Designing a minibinder against PhoP

An arginine projects from a helix of PhoP, offering a binder both a positive charge and a long stem to pack against. Beside it lies a hydrophobic patch, and beyond that a cluster of aspartates and lysines. The target is the alkaline phosphatase synthesis transcriptional regulatory protein PhoP from Methanosarcinales, and the binder has 82 residues and three helices.

Target sequence: MPLINVVDDDESIRFMLKLILERAGYDVVEAESGEECLEKFDSIRPDLILLDIKMTGIDGWDVCKQIKERIPAILIPISMLSGMKTEGDLRRSFEYAHADAHIKKPFDRRELLDTVKILLEKSSRS

Starting binder: QKLLKKAKKIAKEYFKLLIKYYKKKKKKEEEDEEEEELFDYIIDFAFTLYQYFKYGPDDPEYQKKIEKKMENAEKFFDKLLQ

All structures and binding changes here are computed predictions, not observations. Each trial edits the best binder so far, called the template. Target residues are marked as such, and all others belong to the binder.

Trial 1 combines Lys16→Pro, Ala46→Phe and Tyr62→Phe. Lys16 has no lasting contact, while Ala46 and Tyr62 graze target Met16 and Pro106, respectively. With these edits applied, predicted binding is enhanced, and the variant becomes the template. Phe62 settles against target Pro106, Phe46 still only grazes, and Pro16 stays clear. Ring packing on proline may help, but no edit is isolated.

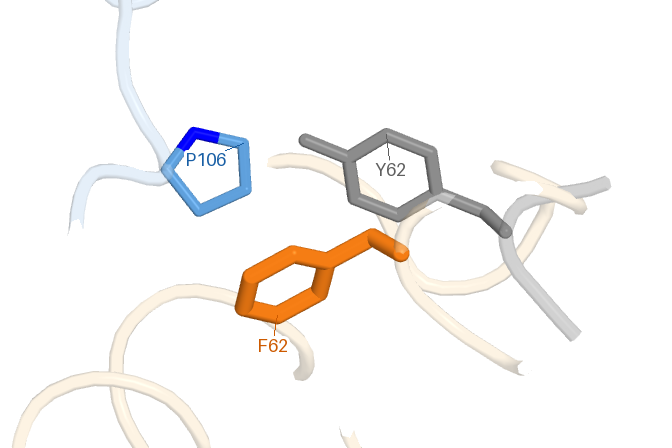
Tyr62→Phe by target Pro106, with the old side chain overlaid in gray, the new in orange and the target in blue. Only one of the repeated predictions is pictured each time, with dashes for its possible hydrogen bonds; the description keeps to bonds found in a majority of the models.

Trial 2 makes Gln51→Val and Tyr55→Pro in helix 2. Gln51 hydrogen-bonds to the backbone of target Phe107, and Tyr55 to target Lys105. The variant is expected to bind far more weakly than the template. No reliable bound arrangement emerges. Neither new side chain can form those bonds, and proline may distort the helix.

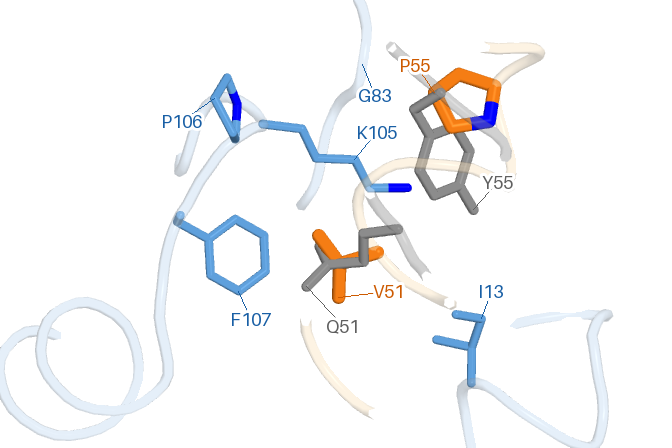
Gln51→Val and Tyr55→Pro near target Lys105, Pro106 and Phe107.

Trial 3 brings Phe39→Leu, Gln51→Trp and Lys65→Asn. Phe39 touches target Leu19 and Arg23, Gln51 meets target Pro106 and Phe107, and Lys65 pairs with target Asp108. The prediction is binding probably indistinguishable from the template, which stays. Trp51 keeps the backbone bond and reaches target Ile13 and Lys105, perhaps offsetting the packing lost at 39 and the salt bridge lost at 65.

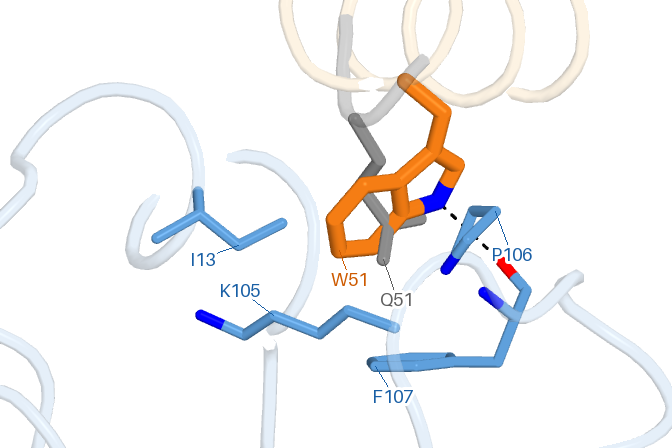
Gln51→Trp among target Ile13, Lys105, Pro106 and Phe107.

Trial 4 makes Asp40→Glu and Phe47→Leu in helix 2. Asp40 bridges target Arg23 and Arg109, and Phe47 lies on the hydrophobic patch around target Ile20. With both applied, modelled binding is enhanced, and both are kept. Leu47 covers less of the patch, while Glu40 and now Asp44 pair with target Arg109. The smaller leucine may let the helix seat better.

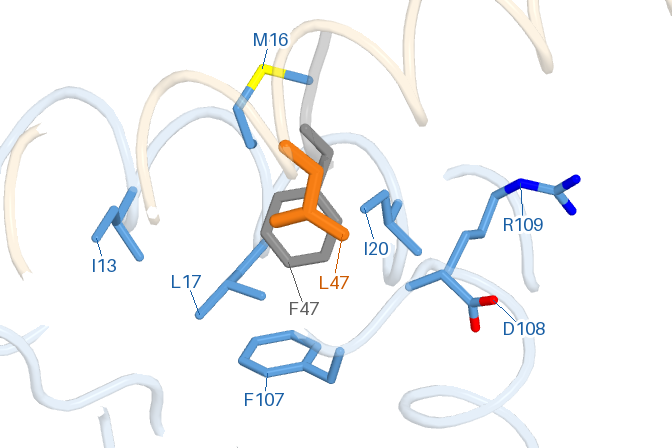
Phe47→Leu near target Met16, Leu17, Ile20 and Phe107.

Trial 5 pairs Lys25→Glu with Ile66→Leu. Lys25, in helix 1, sits near the like charge of target Arg23, and Ile66 is off the interface. The variant is predicted to bind far more weakly than the template. Glu25 gains a salt bridge to that arginine, but Glu36 loses its own, and Asp44 loses its bridge to target Arg109. One attractive pair may cost others.

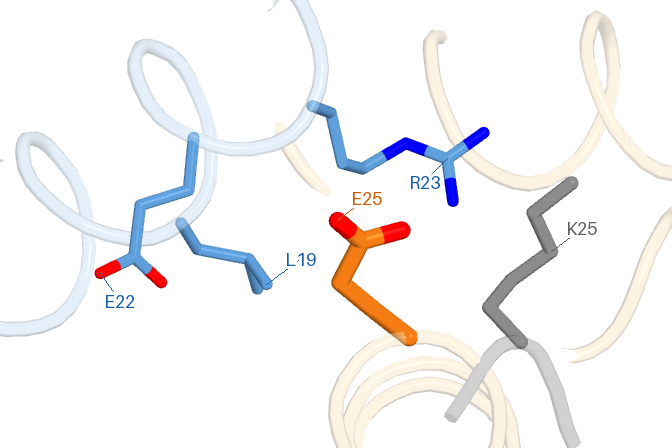
Lys25→Glu near target Leu19, Glu22 and Arg23.

Trial 6 makes Tyr50→Phe and Lys65→Met. Tyr50 rests on target Ser12 and Met16, and Lys65 on target Pro106. Computed binding is about level with the template, which stays. Both replacements keep those contacts, suggesting that the hydroxyl and the charge matter little here.

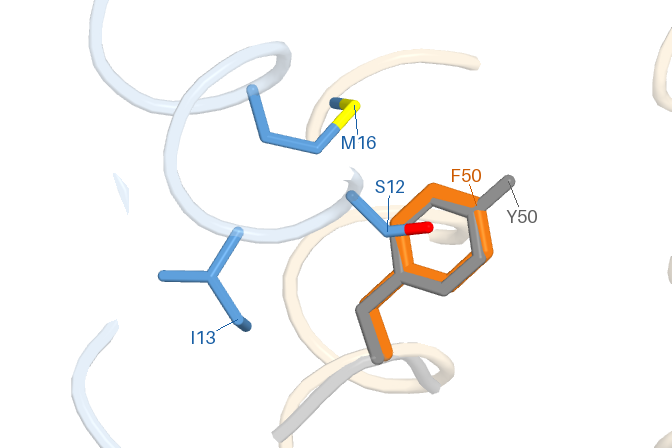
Tyr50→Phe beside target Ser12, Ile13 and Met16.

Trial 7 repeats Lys25→Glu, near target Arg23, with Leu80→Tyr, away from the interface. With these applied, predicted binding is reduced. Glu25 again pairs with the arginine while Glu36 and Asp44 lose their bridges. Glu25 and Glu36 may be competing for one partner.

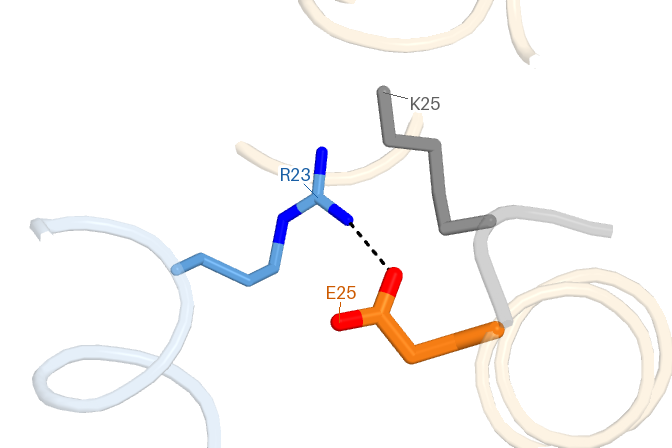
Lys25→Glu beside target Arg23.

Trial 8 combines Leu18→Ala, Lys26→Arg and Phe62→His. Leu18 touches target Met16, Phe62 touches target Pro106, and Lys26 has no regular partner. The variant is expected to bind far more weakly than the template. Ala18 and His62 both lose contact, and Arg26 only brushes target Glu22. Lost hydrophobic packing is the likely cost.

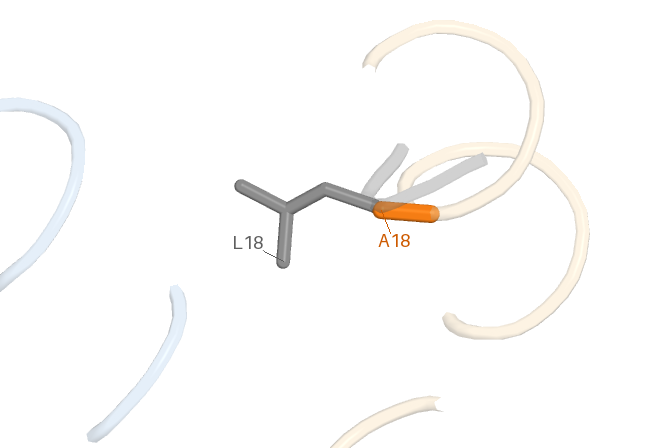
Leu18→Ala, with the old binder overlaid and no target residue close enough to draw.

Trial 9 joins Leu3→Phe, off the interface, to Lys65→Met, where lysine touches target Pro106. Predicted binding is probably indistinguishable from the template, so neither is kept. Met65 additionally reaches target Asp108, and Phe3 stays clear. Position 65 appears tolerant.

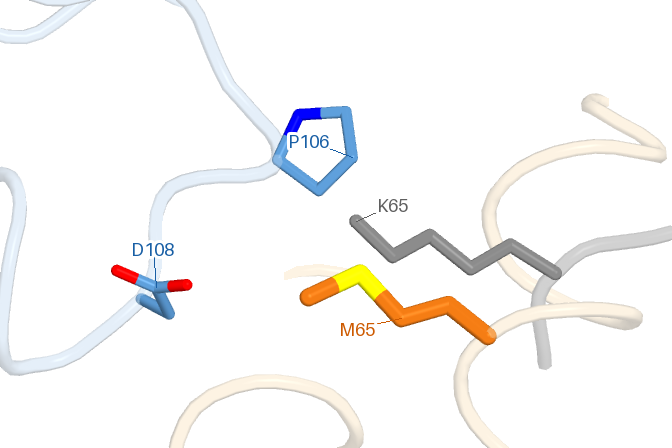
Lys65→Met beside target Pro106 and Asp108.

Trial 10 makes Lys26→Gln and Glu36→Arg. Lys26 has no lasting contact, and Glu36 pairs with target Arg23. With both applied, modelled binding is greatly reduced. Arg36 now faces a like charge, and Leu18 and Ile43 leave target Met16. Repulsion plausibly disturbs the neighbouring packing.

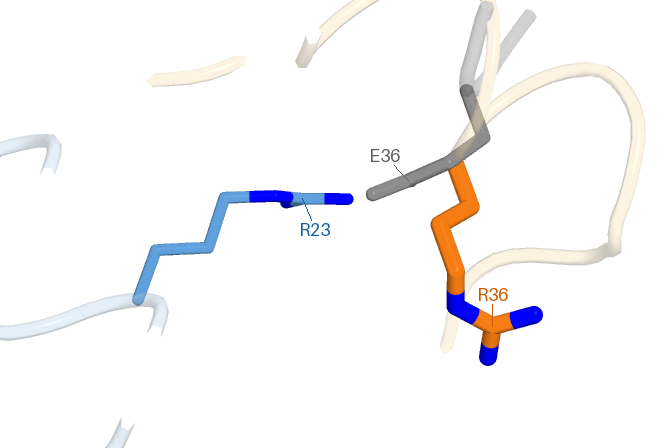
Glu36→Arg beside target Arg23.

Trial 11 makes Gln51→Trp and Phe62→Trp. Both old residues touch target Pro106, and Gln51 also bonds to target Phe107. The variant is predicted to bind more weakly than the template. The tryptophans retain these contacts, but Leu18 and Ile43 lose target Met16. Two bulky rings on one target loop may shift the binder.

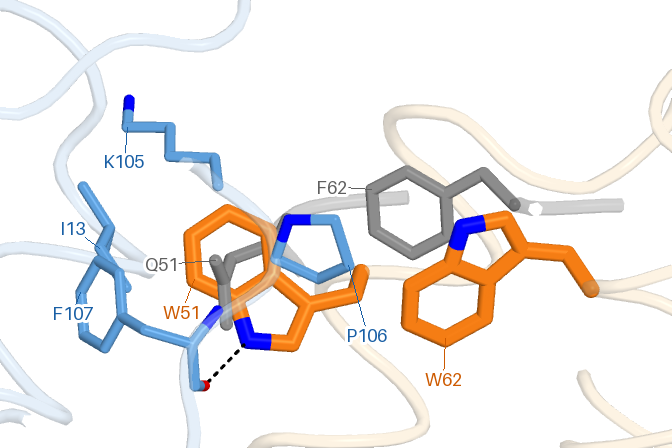
Gln51→Trp and Phe62→Trp around target Lys105, Pro106 and Phe107.

Trial 12 brings Glu36→Leu and Tyr55→Asp. Glu36 pairs with target Arg23, while Tyr55 hydrogen-bonds to target Asp52 and leans on target Lys105. The prediction is probably tighter binding, and this becomes the template. Leu36 hardly reaches the arginine. Asp55 forms a salt bridge with target Lys105, which may outweigh its closeness to the negative target Asp52.

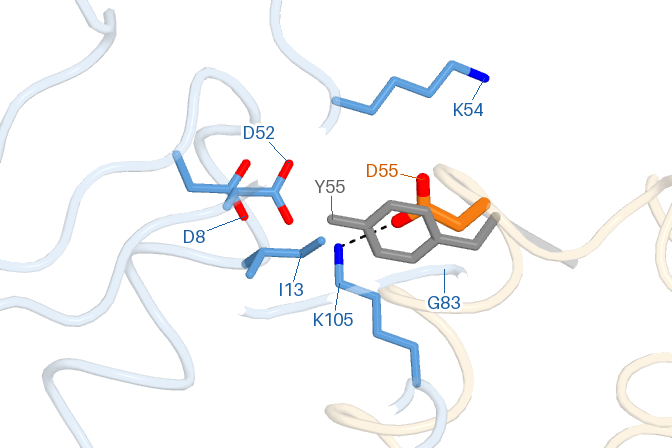
Tyr55→Asp near target Asp52, Gly83 and Lys105.

Trial 13 makes Phe39→Lys and Lys54→Phe. Phe39 lies against target Arg23, and the binder's Lys54 bridges target Asp8, Asp9 and Asp52. With these applied, predicted binding is greatly reduced, and the binder cannot be placed with confidence. Phenylalanine cannot balance the acidic cluster, and Lys39 may repel the arginine; either could be responsible.

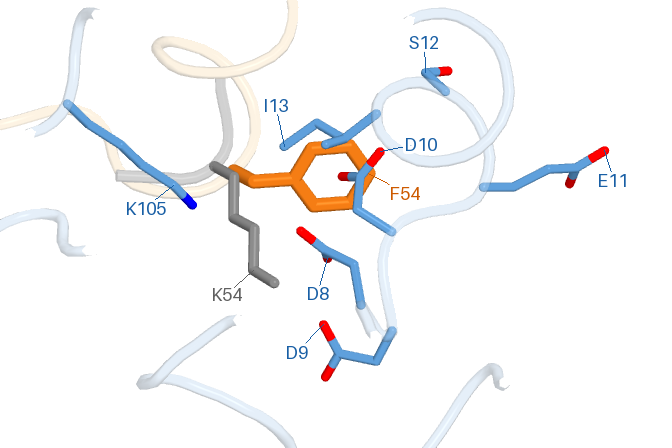
Lys54→Phe overlaid on the earlier pose, near target Asp8, Asp9 and Asp10.

Trial 14 combines Lys25→Glu and Tyr50→Phe. Lys25 now rests on target Arg23, and Tyr50 on target Ser12 and Met16. The variant is expected to bind more strongly than the template and replaces it. Phe50 keeps the same partners, and Glu25 adds a salt bridge to the arginine. With Glu36 gone, Glu25 may no longer have a competitor, though its companion edits also differ from trials 5 and 7.

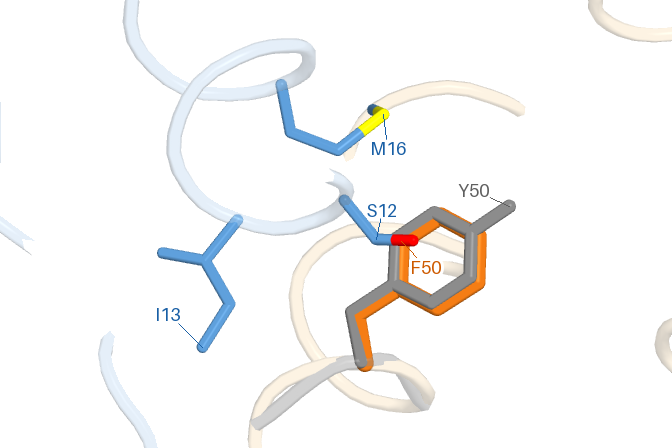
Tyr50→Phe against target Ser12, Ile13 and Met16.

Trial 15 makes Tyr22→Met, Phe50→Tyr and Gln51→Ala. Tyr22 touches target Phe15 and Leu19, Phe50 target Ser12 and Met16, and Gln51 target Pro106 and Phe107. Computed binding is far looser than the template's. Met22 and Tyr50 keep their partners, but Ala51 touches only target Lys105, making the lost backbone hydrogen bond a likely cause.

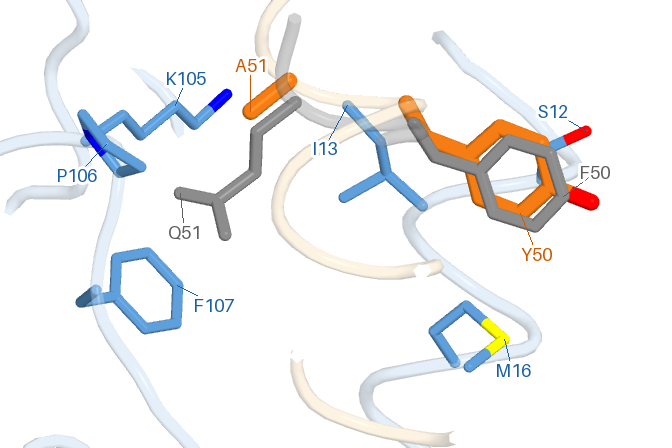
Phe50→Tyr and Gln51→Ala near target Met16, Lys105 and Phe107.

Trial 16 combines Glu25→Asp, Phe62→Tyr and Leu81→Asn. Glu25 engages target Arg23, Phe62 touches target Pro106, and Leu81 is off the interface. With these applied, predicted binding is reduced. Tyr62 adds contact with target Lys105, while Asp25 keeps the salt bridge but loses the packing. The acid's length may matter as well as its charge.

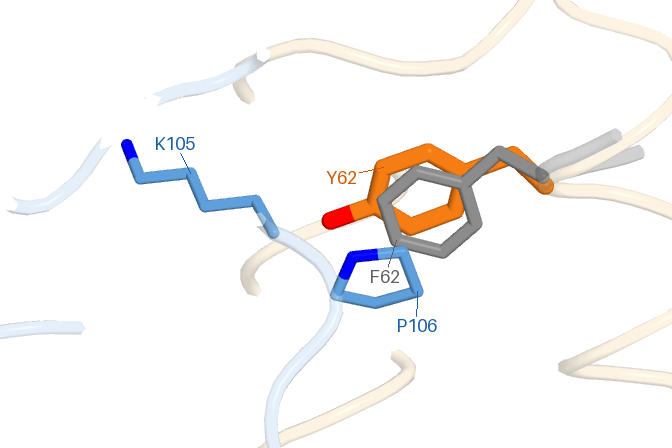
Phe62→Tyr beside target Lys105 and Pro106.

Trial 17 makes Phe50→Ile and Asp55→Ser. Phe50 covers target Ser12 and Met16, and Asp55 pairs with target Lys105. The variant is expected to bind far more weakly than the template. Ile50 still packs, but Ser55 loses contact, and Leu18 and Ile43 leave target Met16. Both the missing charge and the missing ring may contribute.

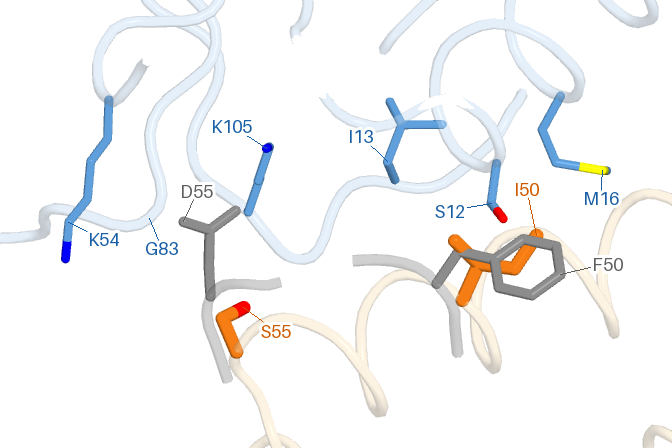
Phe50→Ile and Asp55→Ser near target Ser12, Met16 and Lys105.

Trial 18 brings Phe39→Asn, Leu47→Lys and Phe50→Leu. Their old partners include target Arg23, Ile20 and Met16, respectively. The prediction is far looser binding than the template's, with no dependable bound structure. Burying lysine in a hydrophobic patch is probably costly, as may be removing two rings.

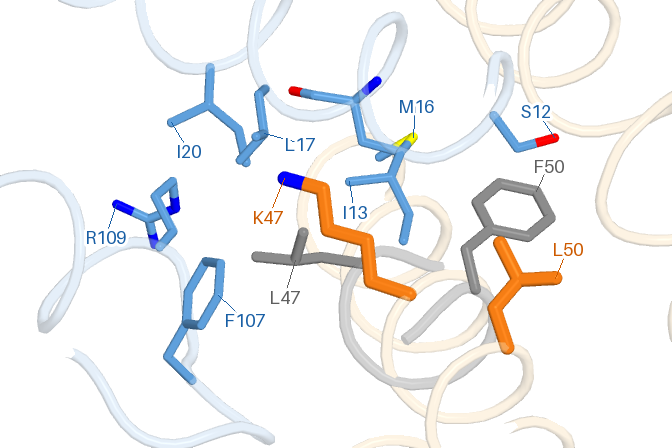
Leu47→Lys and Phe50→Leu overlaid on the earlier pose, near target Met16, Ile20 and Phe107.

Trial 19 makes Thr48→Val and Phe53→Met in helix 2. Thr48 grazes target Pro106, and Phe53 has no lasting contact. With both applied, modelled binding is enhanced, and both are kept. Val48 also brushes target Phe107, and the binder's Phe15 and Ile19 settle on target Phe15, although some polar contacts with target Arg109 go. The edited residues' own contacts do not explain the gain.

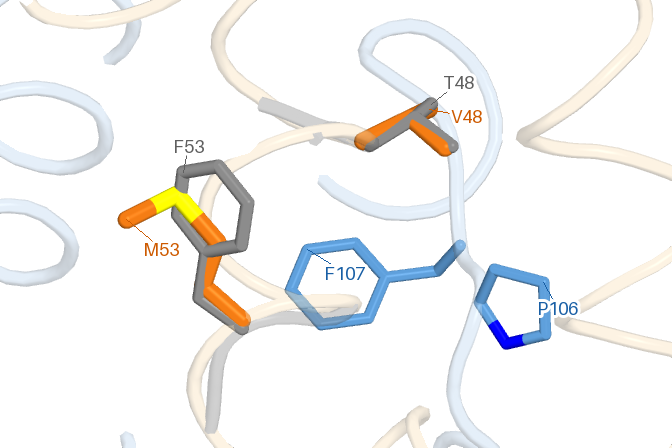
Thr48→Val and Phe53→Met with target Pro106 and Phe107.

The trial 19 design is the best overall, with a confidently modelled interface and far stronger predicted binding than the start. It carries Lys16→Pro, Lys25→Glu, Glu36→Leu, Asp40→Glu, Ala46→Phe, Phe47→Leu, Thr48→Val, Tyr50→Phe, Phe53→Met, Tyr55→Asp and Tyr62→Phe.

Final binder: QKLLKKAKKIAKEYFPLLIKYYKKEKKKEEEDEEELELFEYIIDFFLVLFQYMKDGPDDPEFQKKIEKKMENAEKFFDKLLQ

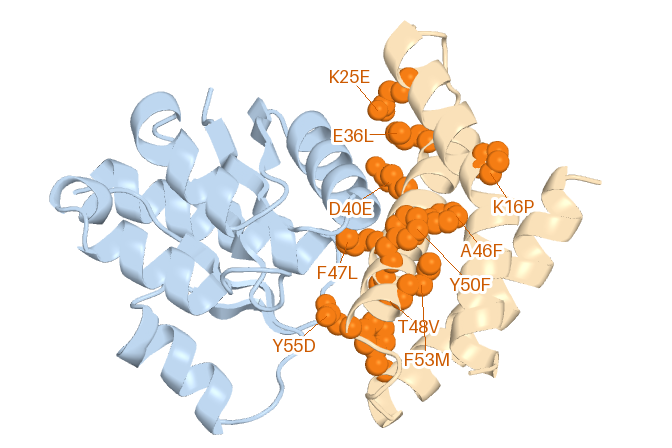
The final complex, with the target pale blue, the binder pale orange and changed side chains as orange spheres.

The predictions favor a hydrophobic centre flanked by matched charges. Leu18, Ile43, Phe46, Leu47 and an aromatic ring at 50 cover the patch around target Met16 and Ile20, while Phe39 lies along target Arg23 and Phe62 on target Pro106. Position 51 appears to need a hydrogen bond to the backbone of target Phe107. At the edges, Glu25 and Glu40 meet target Arg23, Asp44 meets target Arg109, Asp55 meets target Lys105, and the binder's Lys54 reaches into the aspartate cluster.

Because the edits come in groups, these preferences are inferences. The predictions argue against positive charge at 36, 39 or 47, acids at both 25 and 36, tryptophans at both 51 and 62, small side chains at 18 or 51, and removing the charges at 54 and 55.